# Fitting a nanobody to the helical face of O67189

A lone tyrosine sits among leucines and lysines on one face of the target, the protein with UniProt accession O67189. This mostly helical surface presents a nanobody with both oily patches and charged side chains.

The target sequence: METTIFQFQKTFFTKPPKERVFVLHGEEQYLIRTFLSKLKEKYGENYTVLWGDEISEEEFYTALSETSIFGGSKEKAVVIYNFGDFLKKLGRKKKEKERLIKVLRNVKSNYVFIVYDAKLQKQELSSEPLKSVASFGGIVVANRLSKERIKQLVLKKFKEKGINVENDALEYLLQLTGYNLMELKLEVEKLIDYASEKKILTLDEVKRVAFSVSENVNVFEFVDLLLLKDYEKALKVLDSLISFGIHPLQIMKILSSYALKLYTLKRLEEKGEDLNKAMESVGIKNNFLKMKFKSYLKANSKEDLKNLILSLQRIDAFSKLYFQDTVQLLRDFLTSRLEREVVKNTSHGG

The starting nanobody: QLQLVETGGGLVKPGGSLRLSCVVSGFTFSDYEMSWVRQAPGKELEWVSDISRSGDYTYYEDSVKGRFTISTDNAKNTLYLQMSSLKPEDTAVYYCARDDLWEGTPFDYWGQGTQVTVSS

Modelled complex:
Amino acid sequence: METTIFQFQKTFFTKPPKERVFVLHGEEQYLIRTFLSKLKEKYGENYTVLWGDEISEEEFYTALSETSIFGGSKEKAVVIYNFGDFLKKLGRKKKEKERLIKVLRNVKSNYVFIVYDAKLQKQELSSEPLKSVASFGGIVVANRLSKERIKQLVLKKFKEKGINVENDALEYLLQLTGYNLMELKLEVEKLIDYASEKKILTLDEVKRVAFSVSENVNVFEFVDLLLLKDYEKALKVLDSLISFGIHPLQIMKILSSYALKLYTLKRLEEKGEDLNKAMESVGIKNNFLKMKFKSYLKANSKEDLKNLILSLQRIDAFSKLYFQDTVQLLRDFLTSRLEREVVKNTSHGG
Amino acid sequence: QLQLVETGGGLVKPGGSLRLSCVVSGFTFSDYEMSWVRQAPGKELEWVSDISRSGDYTYYEDSVKGRFTISTDNAKNTLYLQMSSLKPEDTAVYYCARDDLWEGTPFDYWGQGTQVTVSS
Repeated sequence: METTIFQFQKTFFTKPPKERVFVLHGEEQYLIRTFLSKLKEKYGENYTVLWGDEISEEEFYTALSETSIFGGSKEKAVVIYNFGDFLKKLGRKKKEKERLIKVLRNVKSNYVFIVYDAKLQKQELSSEPLKSVASFGGIVVANRLSKERIKQLVLKKFKEKGINVENDALEYLLQLTGYNLMELKLEVEKLIDYASEKKILTLDEVKRVAFSVSENVNVFEFVDLLLLKDYEKALKVLDSLISFGIHPLQIMKILSSYALKLYTLKRLEEKGEDLNKAMESVGIKNNFLKMKFKSYLKANSKEDLKNLILSLQRIDAFSKLYFQDTVQLLRDFLTSRLEREVVKNTSHGG
Repeated sequence: QLQLVETGGGLVKPGGSLRLSCVVSGFTFSDYEMSWVRQAPGKELEWVSDISRSGDYTYYEDSVKGRFTISTDNAKNTLYLQMSSLKPEDTAVYYCARDDLWEGTPFDYWGQGTQVTVSS
């Protein structure tokens, strides 16, 4: 059978289906997580997780057939992550794949959930073993929620706490997270804690609080301003980072990583590659980061990025070989870039 | 013990109106968010509208904004969906549901549904 996760949750927890093996996949991973959390609550000690990249073939088959006698229940919920890696271990061995399908078809006492961390393509769903699972079990898809639905959920949470969120602050938060509910839940809960006494959230407050509590949050703000060529604000943030004790090497690592990824994306675009695929190939999978990287690509030419990379390499080399102050070298670089931007923005006398 | 019962569906011509009702028992209605959800034949479930537990805030899917109005009567433990300017695309089974997606209980209780058919 093929169904959506909302329809599946409606039926599974009230009138369980005859099928015993299900594939969970989709763009809205939050919905898969909430389903599995409810599943774990129901099964308790009989909820078992298998990692396809870590488990042997025989351990896998034993786990699918094994029943628990503890807790008075013989039925288990077996959740399988990294099933693709398990399939790679089977390789192209036709006999072993047929054995896997036979084992999955004959699951009788347990429920088996094969969990994917992305939406599967038609080609993957039409390939064995998933084609057979669709026949004797079920394929469950978690489609992305509409942007309007997500916006209303976030707004509701602030209103429940009596917090008035400015419209531009709300829109910034939604764009920052790319409407990702897992990220939104974390950021909104932090913002609620921040605003618990004030009852008001402004754009500036969301910009300060919505990033991670890790030391790297302020470094990402610096990198963002630099790549968008707001060198004046970037200089102010740099001074703040240093005053809070952020090590200049951490700043250099993050900035260099972003510059190299952007340069690679420029090269891939020149070869005609799809931008979304190119971004995923360099490790940019988060919708917020994809939006930010698109903005960085608009603001910087390939030559701009080449010159930035060369400047960062020079700063790093001078810091290490000549014991020069990395912070001062960064400040000098930004000041030079700011002076160049002022010249570009003014008319010539002729 | 928990029950949600939808009524008010039927056959209506394009441009017509219907009012759906959902009578709830087994929980305190005003303590929960309530939703209308629909499913056209052979299609996926589609969220239509939400109302906050206080009744003060209403939310709509874009295709129904301005045509549908969600409301509650807490004294009767009843959820309503006033539908106007109905289109053939609105043909579906309509369900009322209790929903708390944020807390990890999306659509945890459903009614049996009521059929709405918009046809010439």

Every complex here is a computer model, and every binding outcome is predicted from those models rather than measured. Each mutant is compared with the parent sequence, the best design up to that point. Numbering runs sequentially along each chain, not by an antibody scheme, and mutations always belong to the binder.

## CDR3 and the surface around Y30

What does S35A/L101M do?

Prediction: Affinity is essentially unchanged, and the parent sequence stays. In CDR1, S35 only grazes target R149, and alanine makes no lasting contact. In CDR3, L101 rests against target Y30 and L153. The more flexible methionine reaches target F6, L31, L145 and L153 and keeps the backbone hydrogen bond to Y30, apparently trading one hydrophobic fit for a comparable one.

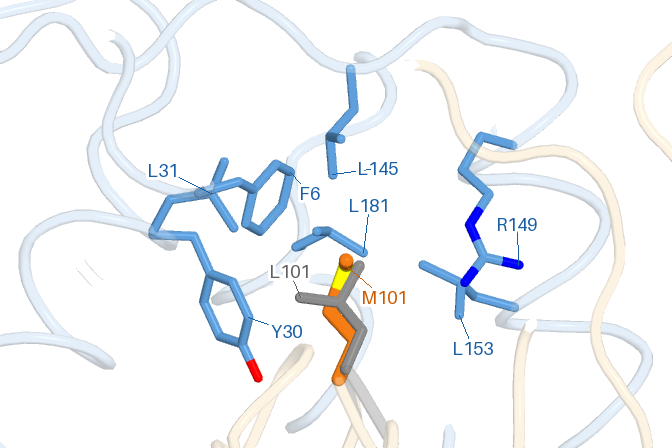
L101M near target F6, Y30, L145 and L153, with the old side chain gray, the new one orange and target residues blue. Dashes in these pictures mark polar contacts in a single prediction; the discussion ignores those that don't recur across predictions.

How does S35Q/W102E/E103Y fare?

Prediction: Affinity falls sharply. In the parent sequence, W102 lies against target V154, K157, K185 and V188, while binder E103 forms a salt bridge with K157. The mutant has no reliable modeled placement, so its contacts cannot be read. Losing the large ring, the charge pair or both could be responsible, and S35Q may contribute.

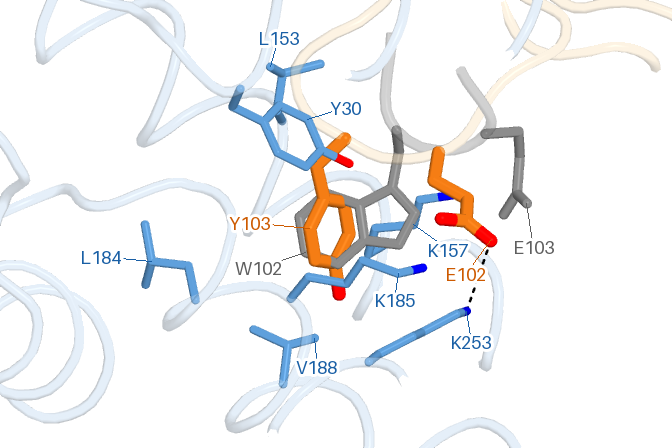
W102E and E103Y with target Y30, K157, K185 and V188.

What about W102L/G104L/P106N, all within CDR3?

Prediction: The combination is computed to be strongly unfavorable. It shrinks the tryptophan, adds bulk where glycine skims target Y30 and T34, and removes a proline that leans on target F6. The binder's position again becomes uncertain. Glycine and proline both shape loops, so the cost may involve conformation as well as packing.

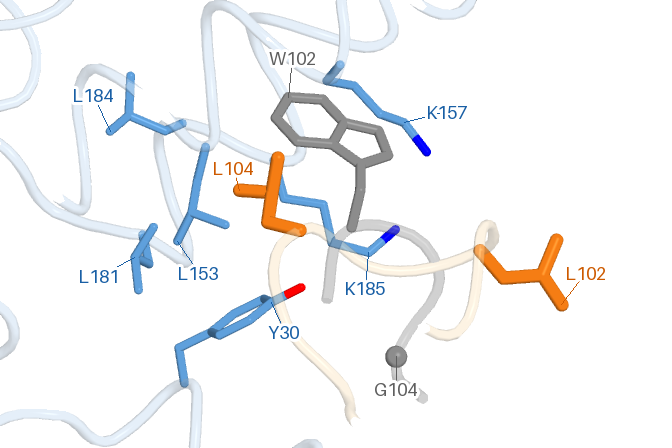
W102L and G104L near target Y30, L153 and K185, with the old binder laid onto the new pose.

Where does E33Q/S35A/L101F lead?

Prediction: Affinity rises substantially, and this mutant becomes the parent sequence. F101 keeps leucine's contacts with target Y30 and L153 and adds L145 and L181, suggesting that the ring fills this hydrophobic patch more fully. In CDR1, Q33 replaces a salt bridge to target K156 with a hydrogen bond and removes a negative charge near target E160. Binder D99 loses its salt bridge to target R149. Because the mutations arrive together, none earns sole credit.

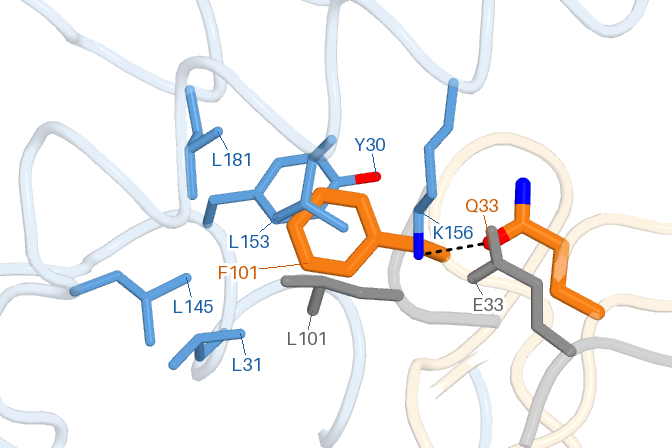
L101F and E33Q with target Y30, L145, L153, K156 and L181.

What happens with P106S alone?

Prediction: Affinity drops steeply. This CDR3 proline nestles against target F6 and T34, with a backbone hydrogen bond to Q9. Serine hydrogen-bonds to target Q9, T34 and K38, but the binder shifts, and its framework residues L45 and W47 lose their packing against target Q7 and R149. The new polar contacts seem a poor substitute for proline's rigid, nonpolar ring.

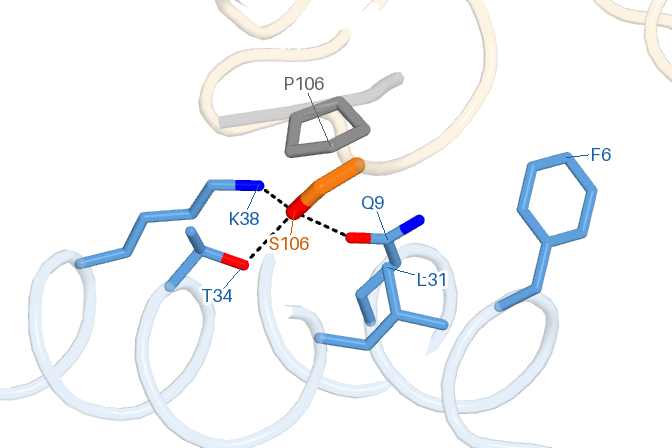
P106S beside target F6, Q9, T34 and K38.

How does R53Y/W102Q compare?

Prediction: The pair is computed to be highly unfavorable. It removes the salt bridge from R53, in CDR2, to target E160, along with the tryptophan's packing against target L153, V154, K157 and K185. No trustworthy pose emerges. Glutamate, leucine and glutamine at 102 have now all accompanied this result, which implicates the missing ring without isolating it.

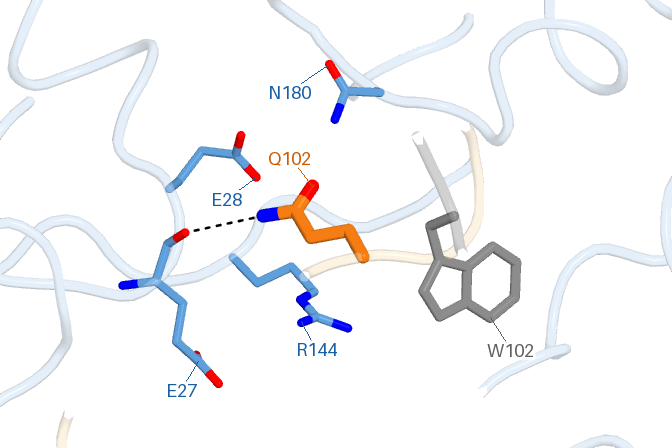
W102Q near target E27, E28, R144 and N180, with the old binder laid onto the new pose.

## Around the target lysines K156 and K38

What follows from Q33E/E61A?

Prediction: Affinity rises, and both mutations carry forward. The restored E33 regains its salt bridge with target K156, despite the like charge of nearby E160, and binder W102 recovers a backbone hydrogen bond to target Y30. Framework position 61 has no persistent contact in either form. The salt bridge is a plausible explanation, although E61A could act indirectly.

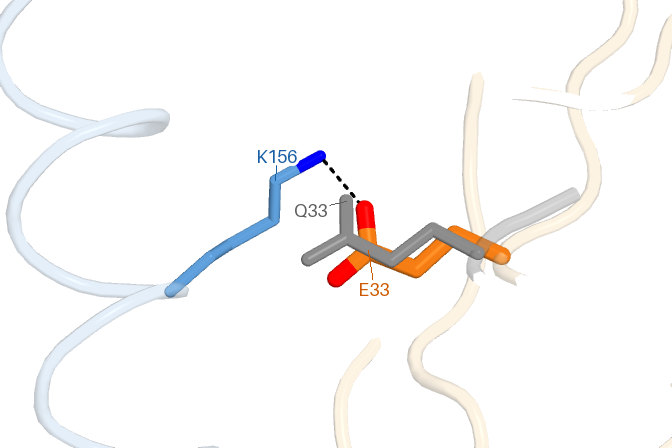
Q33E next to target K156.

What is the effect of D31S/D56E/T105R?

Prediction: Affinity falls. Positions 31 in CDR1 and 56 in CDR2 make no stable contact before or after. In CDR3, T105 touches target K38, whereas arginine finds no lasting partner, perhaps because the two positive charges repel. Binder Y57 and Y59 also lose their packing against target K159 and Q152.

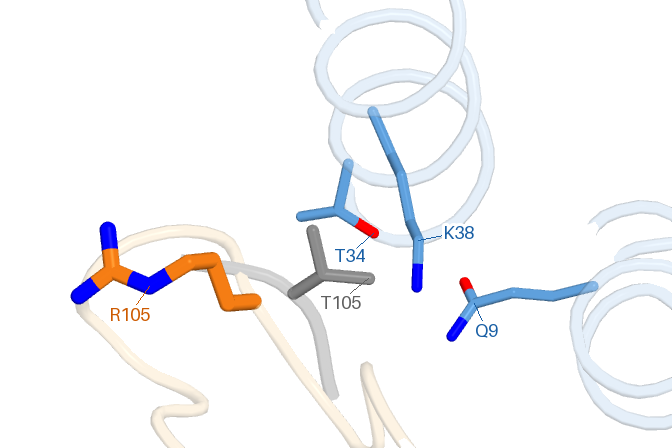
T105R with target Q9, T34 and K38.

And F107L/D108F, at the end of CDR3?

Prediction: Affinity holds about level, so neither mutation is kept. L107 preserves the contact with target F6 and the backbone hydrogen bond to Q9. F108 exchanges aspartate's backbone hydrogen bond to target K38 for packing across Q9, F13, T34, F35 and K38. Meanwhile, framework contacts with target T4 and Q7 slip away, possibly offsetting the added surface.

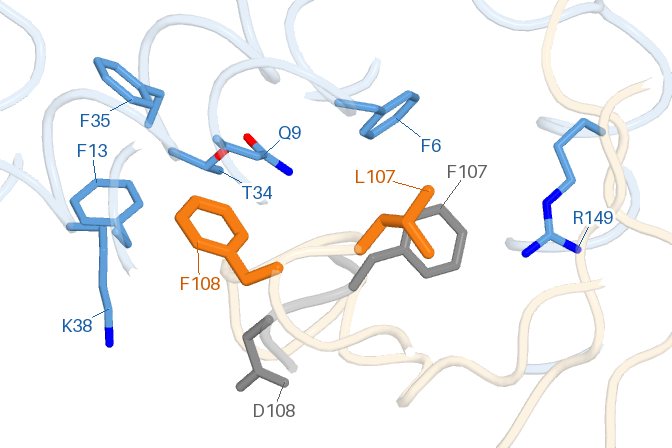
D108F and F107L with target F6, Q9, F13, F35 and K38.

## CDR2 and CDR3 along the K156 helix

How does the interface respond to Y57W/F101L/G104H?

Prediction: Affinity falls a long way. In CDR2, Y57 touches target K159, and tryptophan extends that contact to Q152, L155 and K156. L101 retains phenylalanine's partners, and H104, like glycine, only brushes target T34. These local contacts do not explain the loss. Changes elsewhere may matter: binder R53 approaches the like charge of target K157, and binder Q39 loses its hydrogen bond to target Q7.

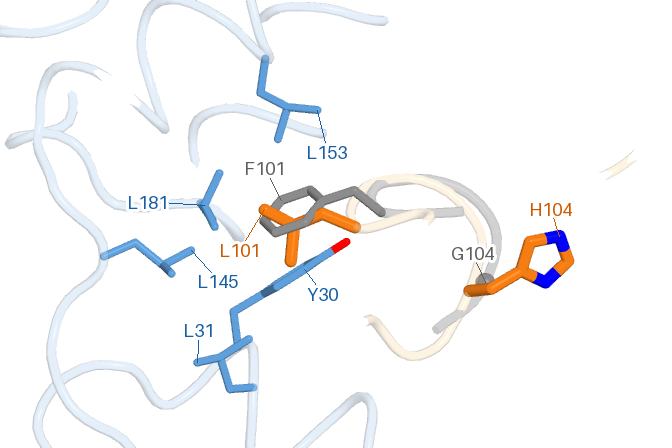
F101L and G104H with target Y30, L145, L153 and L181.

What does D31S/S52T/D56E/D100T do?

Prediction: The set is computed to be favorable and joins the parent sequence. S52 in CDR2 has no steady partner, but threonine, with its extra methyl group, settles against target K156 and E160. Neighboring R53 adds a backbone hydrogen bond to that glutamate, although W102 gives up its bond to target Y30. The other mutated positions make no sustained contact. S52T is therefore the most direct explanation, though indirect effects of removing two negative charges remain possible.

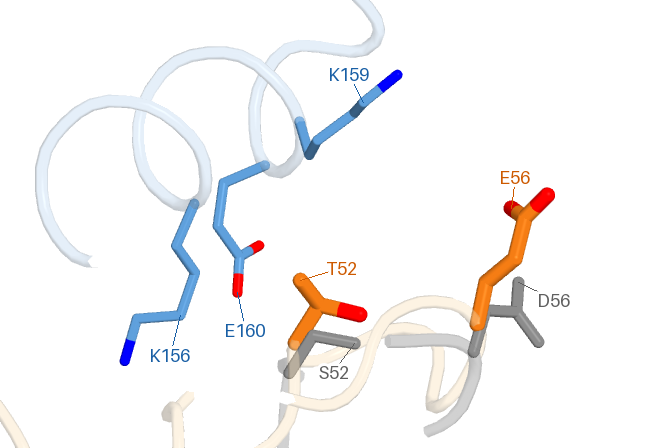
S52T and D56E with target K156, K159 and E160.

What about Y57E by itself?

Prediction: Affinity declines. Glutamate still lies against target K159 but forms no salt bridge with it, and binder Y59 loses contact with target Q152. Lysine has a long hydrocarbon stem beneath its charged tip, and tyrosine's flat ring probably suits that stem better.

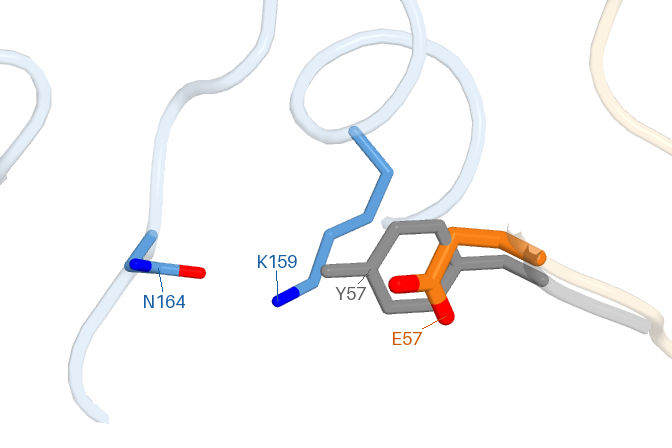
Y57E near target K159 and N164.

How does T52S/Y57T/T105I turn out?

Prediction: These mutations are computed to be unfavorable. The smaller S52 and T57 scarcely reach target E160 and K159, respectively. I105 keeps contact with target Q9 and K38 and picks up F13, but loses threonine's hydrogen bond to the backbone of target T34. Thinner CDR2 packing and the missing hydroxyl at 105 could both contribute.

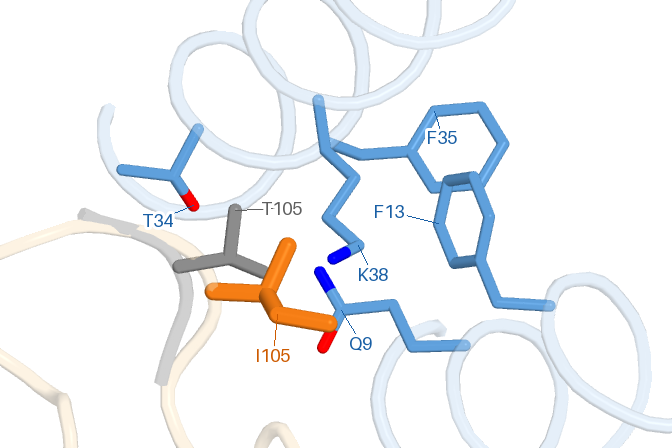
T105I with target Q9, F13, T34 and K38.

What comes of Y57K/F101W/F107Y?

Prediction: Affinity falls markedly. K57 still touches target K159, now bringing like charges together. W101 keeps the backbone hydrogen bond to target Y30, but its packing moves from Y30 and L181 to F6 and L31, hinting that the larger ring cannot sit the same way. Y107 keeps its contacts and adds a hydrogen bond to target R149, while binder T52 loses its packing against target E160. The individual effects cannot be separated.

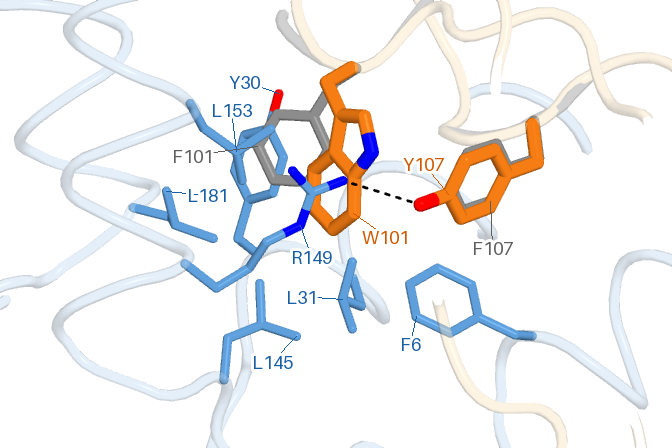
F101W and F107Y with target F6, Y30, L31, R149 and L181.

## The whole interface

The best design overall: QLQLVETGGGLVKPGGSLRLSCVVSGFTFSSYEMAWVRQAPGKELEWVSDITRSGEYTYYADSVKGRFTISTDNAKNTLYLQMSSLKPEDTAVYYCARDTFWEGTPFDYWGQGTQVTVSS

It differs from the start by D31S/S35A/S52T/D56E/E61A/D100T/L101F, and its predicted affinity is much higher, with a confidently modeled interface.

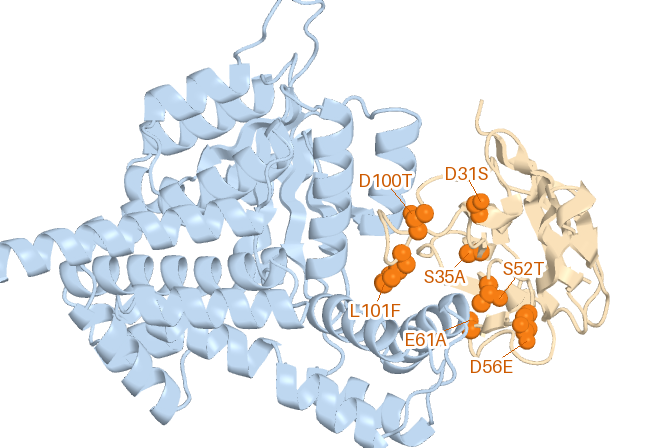
The final complex, with the target pale blue, the binder pale orange and side chains that differ from the start as orange spheres.

The predictions favor a hydrophobic core built from CDR3: phenylalanine at 101 against target Y30, L145, L153 and L181, tryptophan at 102 between target K157 and K185, and proline at 106 against target F6. At 105, they favor a small hydroxyl-bearing threonine that can hydrogen-bond to the backbone of target T34.

Around that core, they favor acidic binder residues at 33, 50, 99 and 103 facing target R149, K156 and K157, with binder R53 pairing with target E160. Threonine at 52 and tyrosine at 57 supply packing along the same helix, and the framework rests against target T4, F6, Q7 and K10.

The clearest mutations to avoid are P106S and Y57E, each of which lowers predicted affinity alone. Evidence from combined mutations also argues against replacing W102 or placing positive charges at 57 and 105, beside target lysines. On this surface, the models give little reason to trade a well-seated ring for an extra hydrogen bond or an opposite charge.